# A nanobody against a Flavobacteriales YceI-like protein

The target is a lipid/polyisoprenoid-binding YceI-like domain-containing protein from Flavobacteriales. The site combines loops, strand residues and a short helical stretch, and the binder is a 122-residue nanobody (VHH). Structures and outcomes alike come from prediction rather than measurement.

Target sequence: MPHLICRKQVQKQLNIKKMKNSFKSLLVMFAVAMFGFVNAQNITGKSTKVSVDGTSPMHDWTMTASAANFSGKVNGNTITNVKFSMPVKNLKSTKGKMMDNKAYDALNADKNPNISFSAATLNMGKSNLAGKLTIAGVTKDISFPVTVTKNGASYHIIGSENIKLSDFGLARPGFMGVKTGDAMKVTVHITAN

Starting binder: QVQLQESGGGLVQAGDSLRLSCTTSGSTFSRLVFGWFRQAPGEEREFGASINVRGRTYYADSVKGRFTISRDNAKNTVYLQMNSLKAEDTAVYYCAARPPTRRGRFFEIDYWGQGTQVTVSS

In silico complex, binder last:
Amino acid sequence: MPHLICRKQVQKQLNIKKMKNSFKSLLVMFAVAMFGFVNAQNITGKSTKVSVDGTSPMHDWTMTASAANFSGKVNGNTITNVKFSMPVKNLKSTKGKMMDNKAYDALNADKNPNISFSAATLNMGKSNLAGKLTIAGVTKDISFPVTVTKNGASYHIIGSENIKLSDFGLARPGFMGVKTGDAMKVTVHITAN
Amino acid sequence: QVQLQESGGGLVQAGDSLRLSCTTSGSTFSRLVFGWFRQAPGEEREFGASINVRGRTYYADSVKGRFTISRDNAKNTVYLQMNSLKAEDTAVYYCAARPPTRRGRFFEIDYWGQGTQVTVSS
Repeated sequence: MPHLICRKQVQKQLNIKKMKNSFKSLLVMFAVAMFGFVNAQNITGKSTKVSVDGTSPMHDWTMTASAANFSGKVNGNTITNVKFSMPVKNLKSTKGKMMDNKAYDALNADKNPNISFSAATLNMGKSNLAGKLTIAGVTKDISFPVTVTKNGASYHIIGSENIKLSDFGLARPGFMGVKTGDAMKVTVHITAN
Repeated sequence: QVQLQESGGGLVQAGDSLRLSCTTSGSTFSRLVFGWFRQAPGEEREFGASINVRGRTYYADSVKGRFTISRDNAKNTVYLQMNSLKAEDTAVYYCAARPPTRRGRFFEIDYWGQGTQVTVSS
């Protein structure tokens, strides 16, 4: 009688320990799944701003766009499968449909309606982003400085690149023989989550 | 409030040189970008040359190497030195000006002179 009661209590303690170990394993599996979601997460652009700054013989000029598509996959301290696409017709000057239409014609917007960029890897912090830029159906390899910061669940991506219209086989738009400079600075500001 | 007055036009032979001057009224000369435009008979007004507030110059391809724009801030005067003139340079030449930092339309010119005729005979 006493040794049978003792064996039953030992078996009960072993069963309780097995249940505790199983619950701890379940908590570890749940915690790993939660961290896995944060570290292997698709992100899309919530806010995108593009600024194009150029020159001319008579003044400097700016065009802006506030809508573009961005996507990537967060894997720890990198963003992979980086894709960016913007309709050419989202570019606007401050006050002029004529300037806007000249830019669209110069970019062949009817035949090539989107500007796109792709890259395999974008690192957190300050880095150079290497990828492929397509303008007016011409694709070029580019590498340019970017800064990626995390603020809560959001990622802020800021980059700028100097481009030349001639590198993409494009003419310089103008009026009364006042043509844009060939070189222009493109600045991109993306908030993604 | 900026008045521009061109001078120095006239009739010349092909291969000759001519110097145009553009004087300004007012106190803002040193803050303006200047340009020379020209209009041939039956044509639209077109860009020839410009000079910014820091003295950087720009030229249309048709005049590059033959024309030189310059500015003298002490005299409030912009010059266009035109060398090796051709019959195709026959036009009314207009002085133009604008501020370098201007919100507005890309191709706006704020101030125009009345023009000076240049005629190049063969």

Numbering is sequential along each chain, with no antibody scheme applied. At the start, the binder's framework lies against target Met176 and Val178, its CDR loops gather around target Pro57 and Met58, and CDR3 reaches toward target Met99 and Phe175. Each mutant carries one binder edit and is compared with the reference, the best design up to that point.

## The CDR loops across the site

Gly35 to Phe, within CDR1, is predicted to disfavor binding. The glycine only grazes target Met58, and with phenylalanine the complex cannot be placed reliably. There may be no room for a ring here. Gly35 stays.

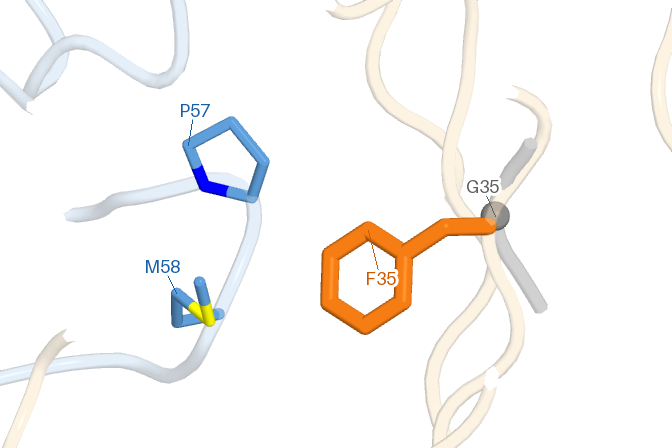
Gly35 to Phe near target Pro57 and Met58, with the old side chain gray, the new one orange and target residues blue. Dashes in these pictures mark polar contacts in a single prediction; the description keeps to bonds found in a majority of the models.

With Arg105 to Pro in CDR3, the binder is expected to outbind the reference. The arginine merely brushes target His59 and Lys95, whereas proline packs against target Trp61 and Met63. Binder Arg102 gains a salt bridge to target Asp53 and a hydrogen bond to the backbone of target Trp61, and binder Arg103 pairs backbones with target Thr62, while binder Phe106 and Phe107 give up some packing. Proline plausibly stiffens the loop and offers a compact nonpolar surface. This mutant becomes the reference.

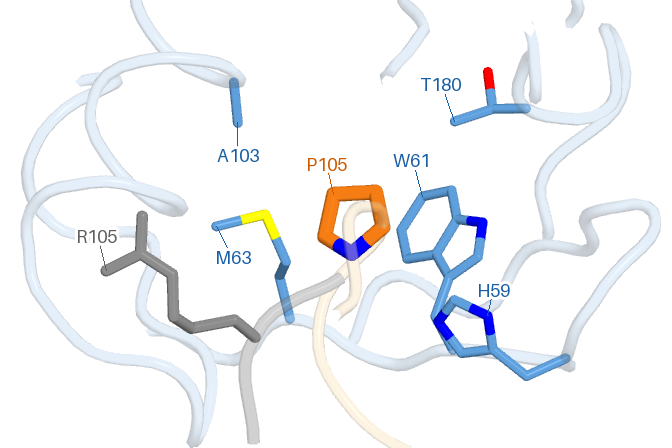
Arg105 to Pro near target His59, Trp61 and Met63, with the old binder laid onto the new pose.

Against the new reference, the Tyr58 to His mutant roughly ties on predicted affinity. Either ring at this CDR2 position rests on target Pro57, suggesting that a flat face matters more than the hydroxyl. Tyr58 is retained.

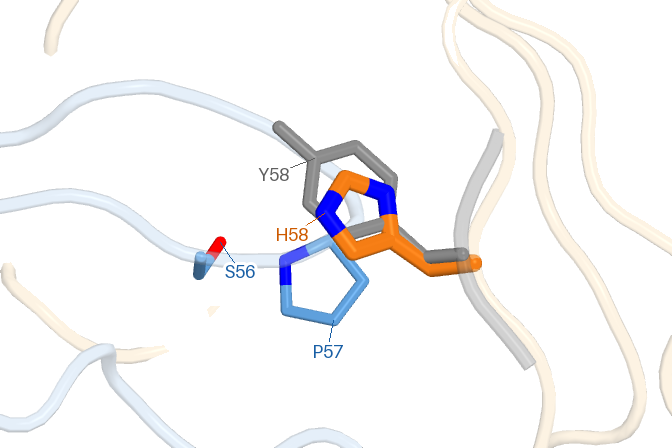
Tyr58 to His beside target Ser56 and Pro57.

Phe106 to Gln, in CDR3, is expected to weaken the complex. The phenylalanine lies between the target's helix (Met99, Lys102, Ala103) and its loop (Pro173, Gly174, Phe175). Glutamine instead meets target His59, through packing and a backbone hydrogen bond, and binder Arg102 loses its bond to target Trp61. A polar amide appears to be a poor substitute for the ring on this largely nonpolar patch. Phe106 stays.

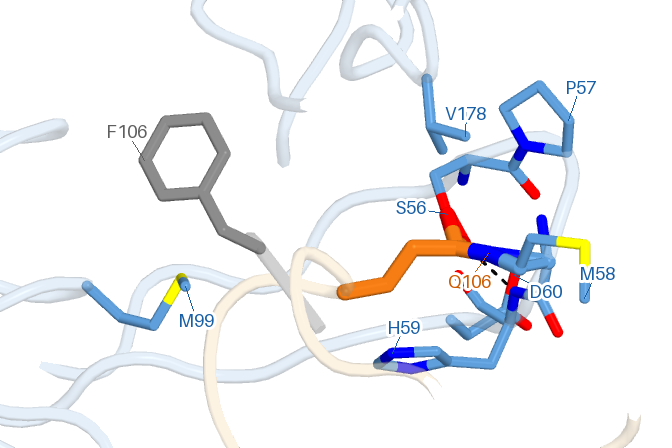
Phe106 to Gln, with target residues including Met58, His59, Met99 and Val178.

For Val33 to Thr in CDR1, the computed verdict is neutral. Both side chains pack against target Met58, and their similar branched shape probably explains why the hydroxyl is tolerated. The reference keeps valine.

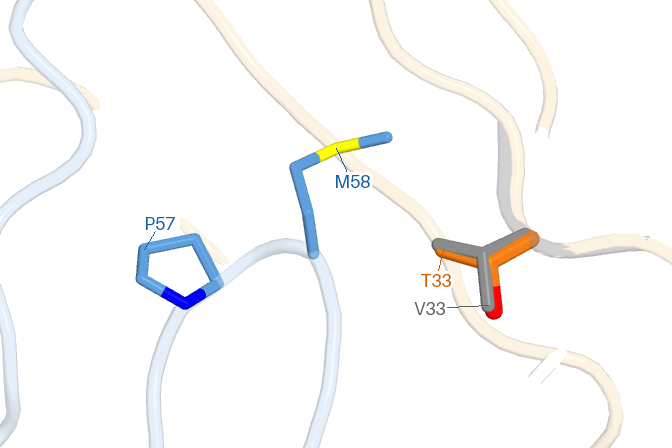
Val33 to Thr beside target Pro57 and Met58.

Thr101 to Ser, within CDR3, is predicted to work against binding. Both residues make only glancing contact with target His59 and Asp60, so their own contacts do not explain the result. Neighboring binder Arg102 stops packing against target Trp61, which hints that threonine helps shape the loop. The edit is dropped.

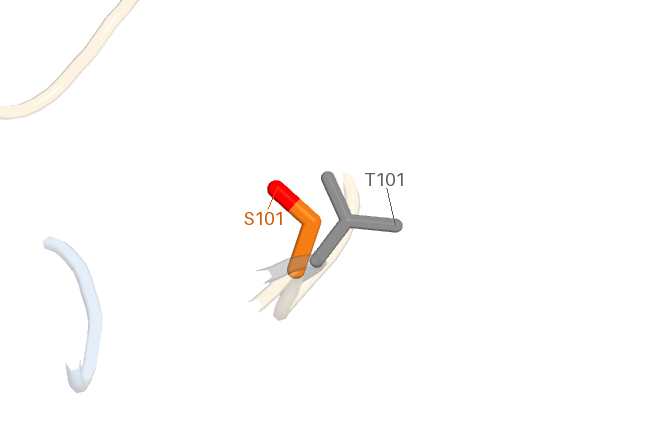
Thr101 to Ser, with no target residue close enough to draw.

With Ser50 to Ala in CDR2, the binder is expected to underperform the reference. Serine hydrogen-bonds to the backbone of target Pro57; alanine cannot, and leans on target Met58 instead. In the framework, binder Phe37 loses its packing with target Val178, and binder Phe47 with target Pro57 and Gly177. The hydroxyl may help seat this whole face, and Ser50 remains.

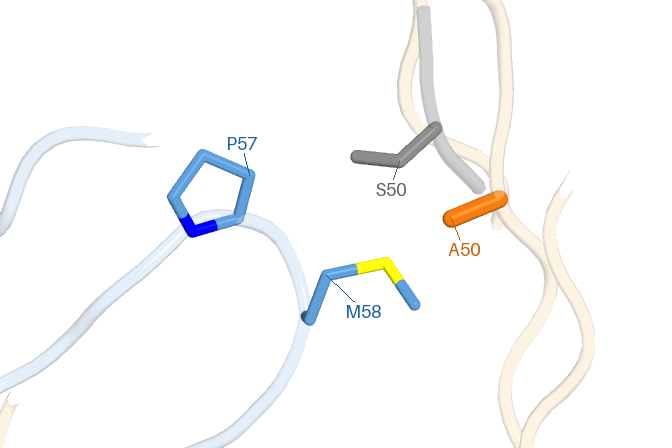
Ser50 to Ala beside target Pro57 and Met58.

## CDR1 beside target Met58

The Gly35 to Asn mutant loses heavily to the reference on predicted affinity. Glycine's light touch on target Met58 gives way to a complex with no dependable pose. Asparagine is smaller and more polar than phenylalanine, so the difficulty seems to extend beyond rings: the position may need glycine's minimal size or its backbone freedom. The edit is discarded.

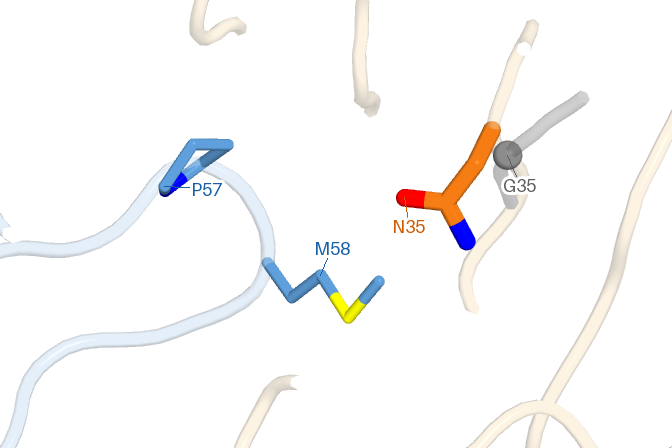
Gly35 to Asn near target Pro57 and Met58.

Phe34 to Tyr is expected to leave the complex about as strong as before. Either residue scarcely reaches target Met58, so the added hydroxyl probably has little to engage at the interface. Phe34 stays.

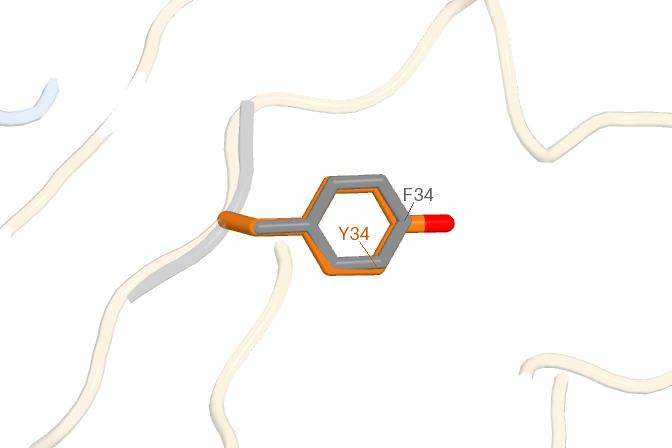
Phe34 to Tyr, with no target residue near enough to show.

For Gly35 to Tyr, the computed verdict is strongly unfavorable. The slight contact with target Met58 is again replaced by an uncertain placement, leaving no new contacts to interpret. Nonpolar ring, amide and polar ring all fare worse than glycine, which is kept.

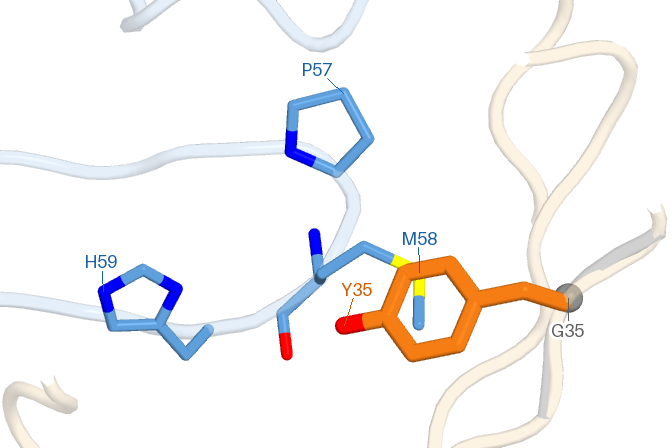
Gly35 to Tyr near target Pro57, Met58 and His59, with the mutant laid onto the earlier design's pose.

## The middle of CDR3

Pro105 to Val is predicted to disfavor binding. Valine gives up proline's packing on target Trp61 and Met63 and only skims target His59 and Thr94. Binder Arg102 lets go of target Trp61, and binder Arg45 of target Met176, despite some new packing by binder Phe106 and Ile109. Since both arginine and valine trail proline, its backbone constraint probably counts for more than nonpolar character alone. Pro105 is retained.

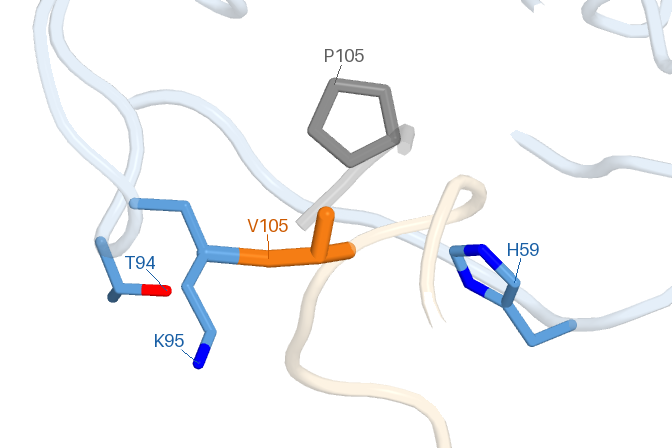
Pro105 to Val near target His59, Thr94 and Lys95, with the old binder laid onto the new pose.

With Gly104 to Leu, the binder is expected to fall short of the reference. Glycine's backbone hydrogen-bonds to target His59, while leucine sits loosely near target His59, Asp60, Trp61 and Lys95. Binder Pro105 takes over the bond to target His59 but leaves target Trp61, and binder Arg103 loses its backbone pairing with target Thr62. The loop seems to shift when denied glycine's flexibility, and Gly104 stays.

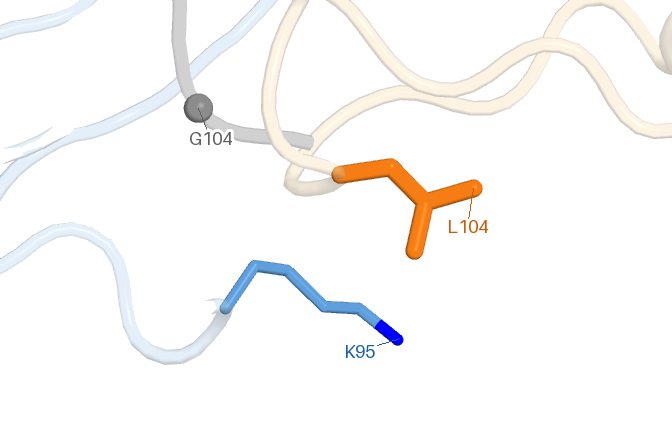
Gly104 to Leu near target Lys95, with the old binder laid onto the new pose.

## Binder position 33 and target Met58

Against the reference, the Val33 to Trp mutant loses by a wide margin on predicted affinity. Valine packs against target Met58, but tryptophan yields no trustworthy pose. Given that threonine is tolerated, crowding by the large ring is a likely cause. The edit is set aside.

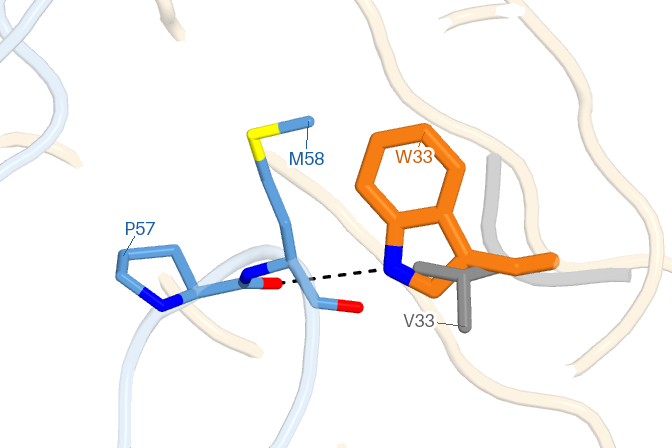
Val33 to Trp beside target Pro57 and Met58.

Val33 to Phe is expected to weaken the complex greatly. Here too, valine's packing on target Met58 is exchanged for an unresolved placement. Even a single ring appears too large for a space that suits valine or threonine. Val33 remains.

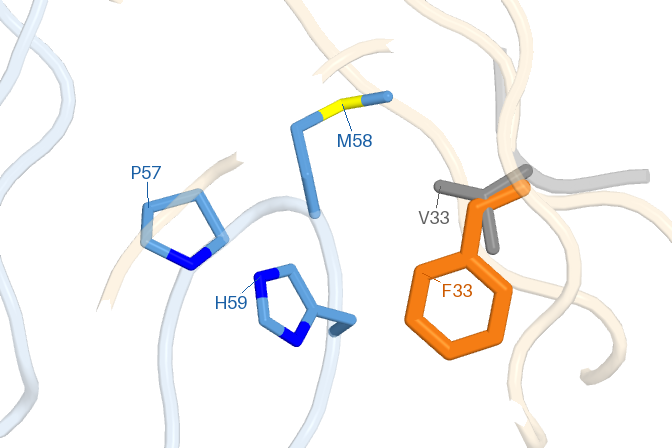
Val33 to Phe near target Pro57, Met58 and His59.

## CDR3 along the target strand

For Arg102 to Asp, the computed verdict is strongly favorable. The arginine forms salt bridges with target Asp53 and Asp60, packs against target Asp60 and Trp61, and hydrogen-bonds to target Trp61 and Thr62. Aspartate trades these for backbone pairing with target Asp60 and Thr62, plus packing and a salt bridge with target Lys95.

Binder Pro100 also pairs backbones with target Asp60, and binder Phe37 gains packing on target Met58. Binder Arg103 gives up its bond to target Thr62 but now rests on target Thr94, no longer pressing its positive charge close to target Lys95. The likely benefit is a closer fit along the strand together with better charge matching at the lysine. This mutant becomes the reference.

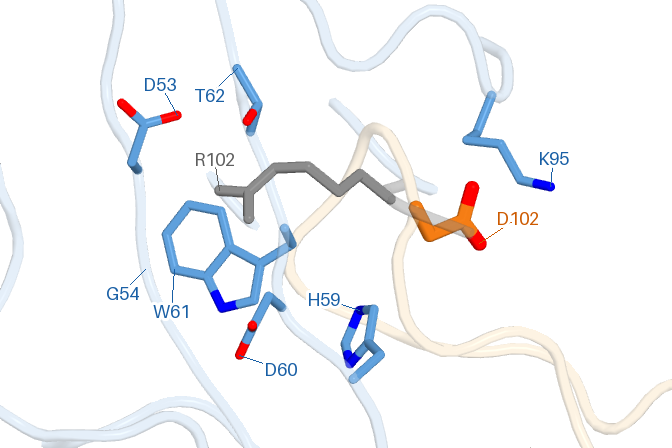
Arg102 to Asp among target Asp53, Asp60, Trp61, Thr62 and Lys95.

Pro99 to Asn, within CDR3, is predicted to disfavor binding. The proline hardly reaches target Met58, and asparagine has no lasting target contact. However, binder Pro100 and Asp102 lose their backbone pairing with the strand, and new hydrogen bonds from binder Arg98 and Asp102 to target His59 apparently do not compensate. Proline probably holds the loop in register, and it stays.

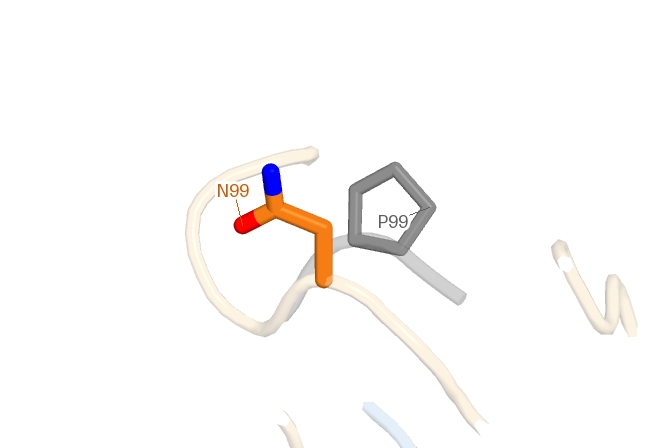
Pro99 to Asn, with no target residue close enough to draw.

## The assembled interface

The best design carries Arg105 to Pro and Arg102 to Asp. It is predicted to bind far better than the starting binder, with moderate confidence in the modelled interface.

Final binder: QVQLQESGGGLVQAGDSLRLSCTTSGSTFSRLVFGWFRQAPGEEREFGASINVRGRTYYADSVKGRFTISRDNAKNTVYLQMNSLKAEDTAVYYCAARPPTDRGPFFEIDYWGQGTQVTVSS

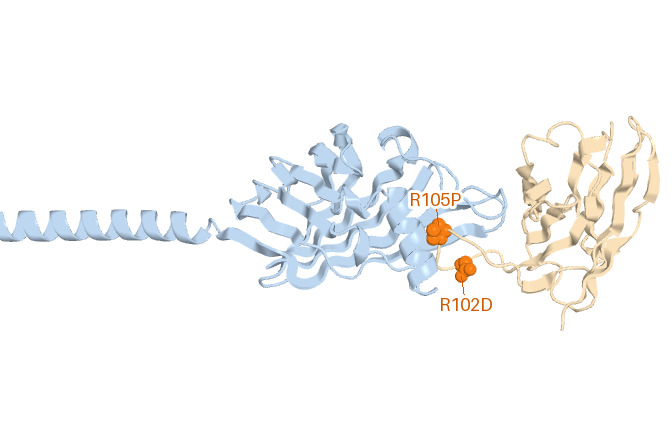
The whole final complex, with the target pale blue, the binder pale orange and the side chains changed from the start as orange spheres.

The predictions favor a CDR3 that pairs its backbone with target Asp60 and Thr62 and presents negative charge to target Lys95. Binder Asp102 does both, although it is tested only alongside Pro105, and binder Glu108 also forms a salt bridge with that lysine. Binder Pro99, Thr101 and Gly104 appear to support the loop's shape. The nonpolar patches favor proline at binder position 105, against target Trp61, Met63 and Met99, and an aromatic ring at 106, between the target's helix and loop.

Around target Pro57 and Met58, the predictions favor a small branched residue at binder position 33, glycine at 35, a serine hydroxyl at 50 and a ring at 58. Binder Phe37, Arg45, Phe47, Phe107 and Trp112 cover the target loop from Phe175 through Val178, and Arg98 packs against target Met58 and His59, though none is varied here. The changes to avoid are bulk at binder positions 33, 35 and 104, a polar replacement for Phe106, loss of the Ser50 hydroxyl, and edits that pull CDR3 out of register with the strand.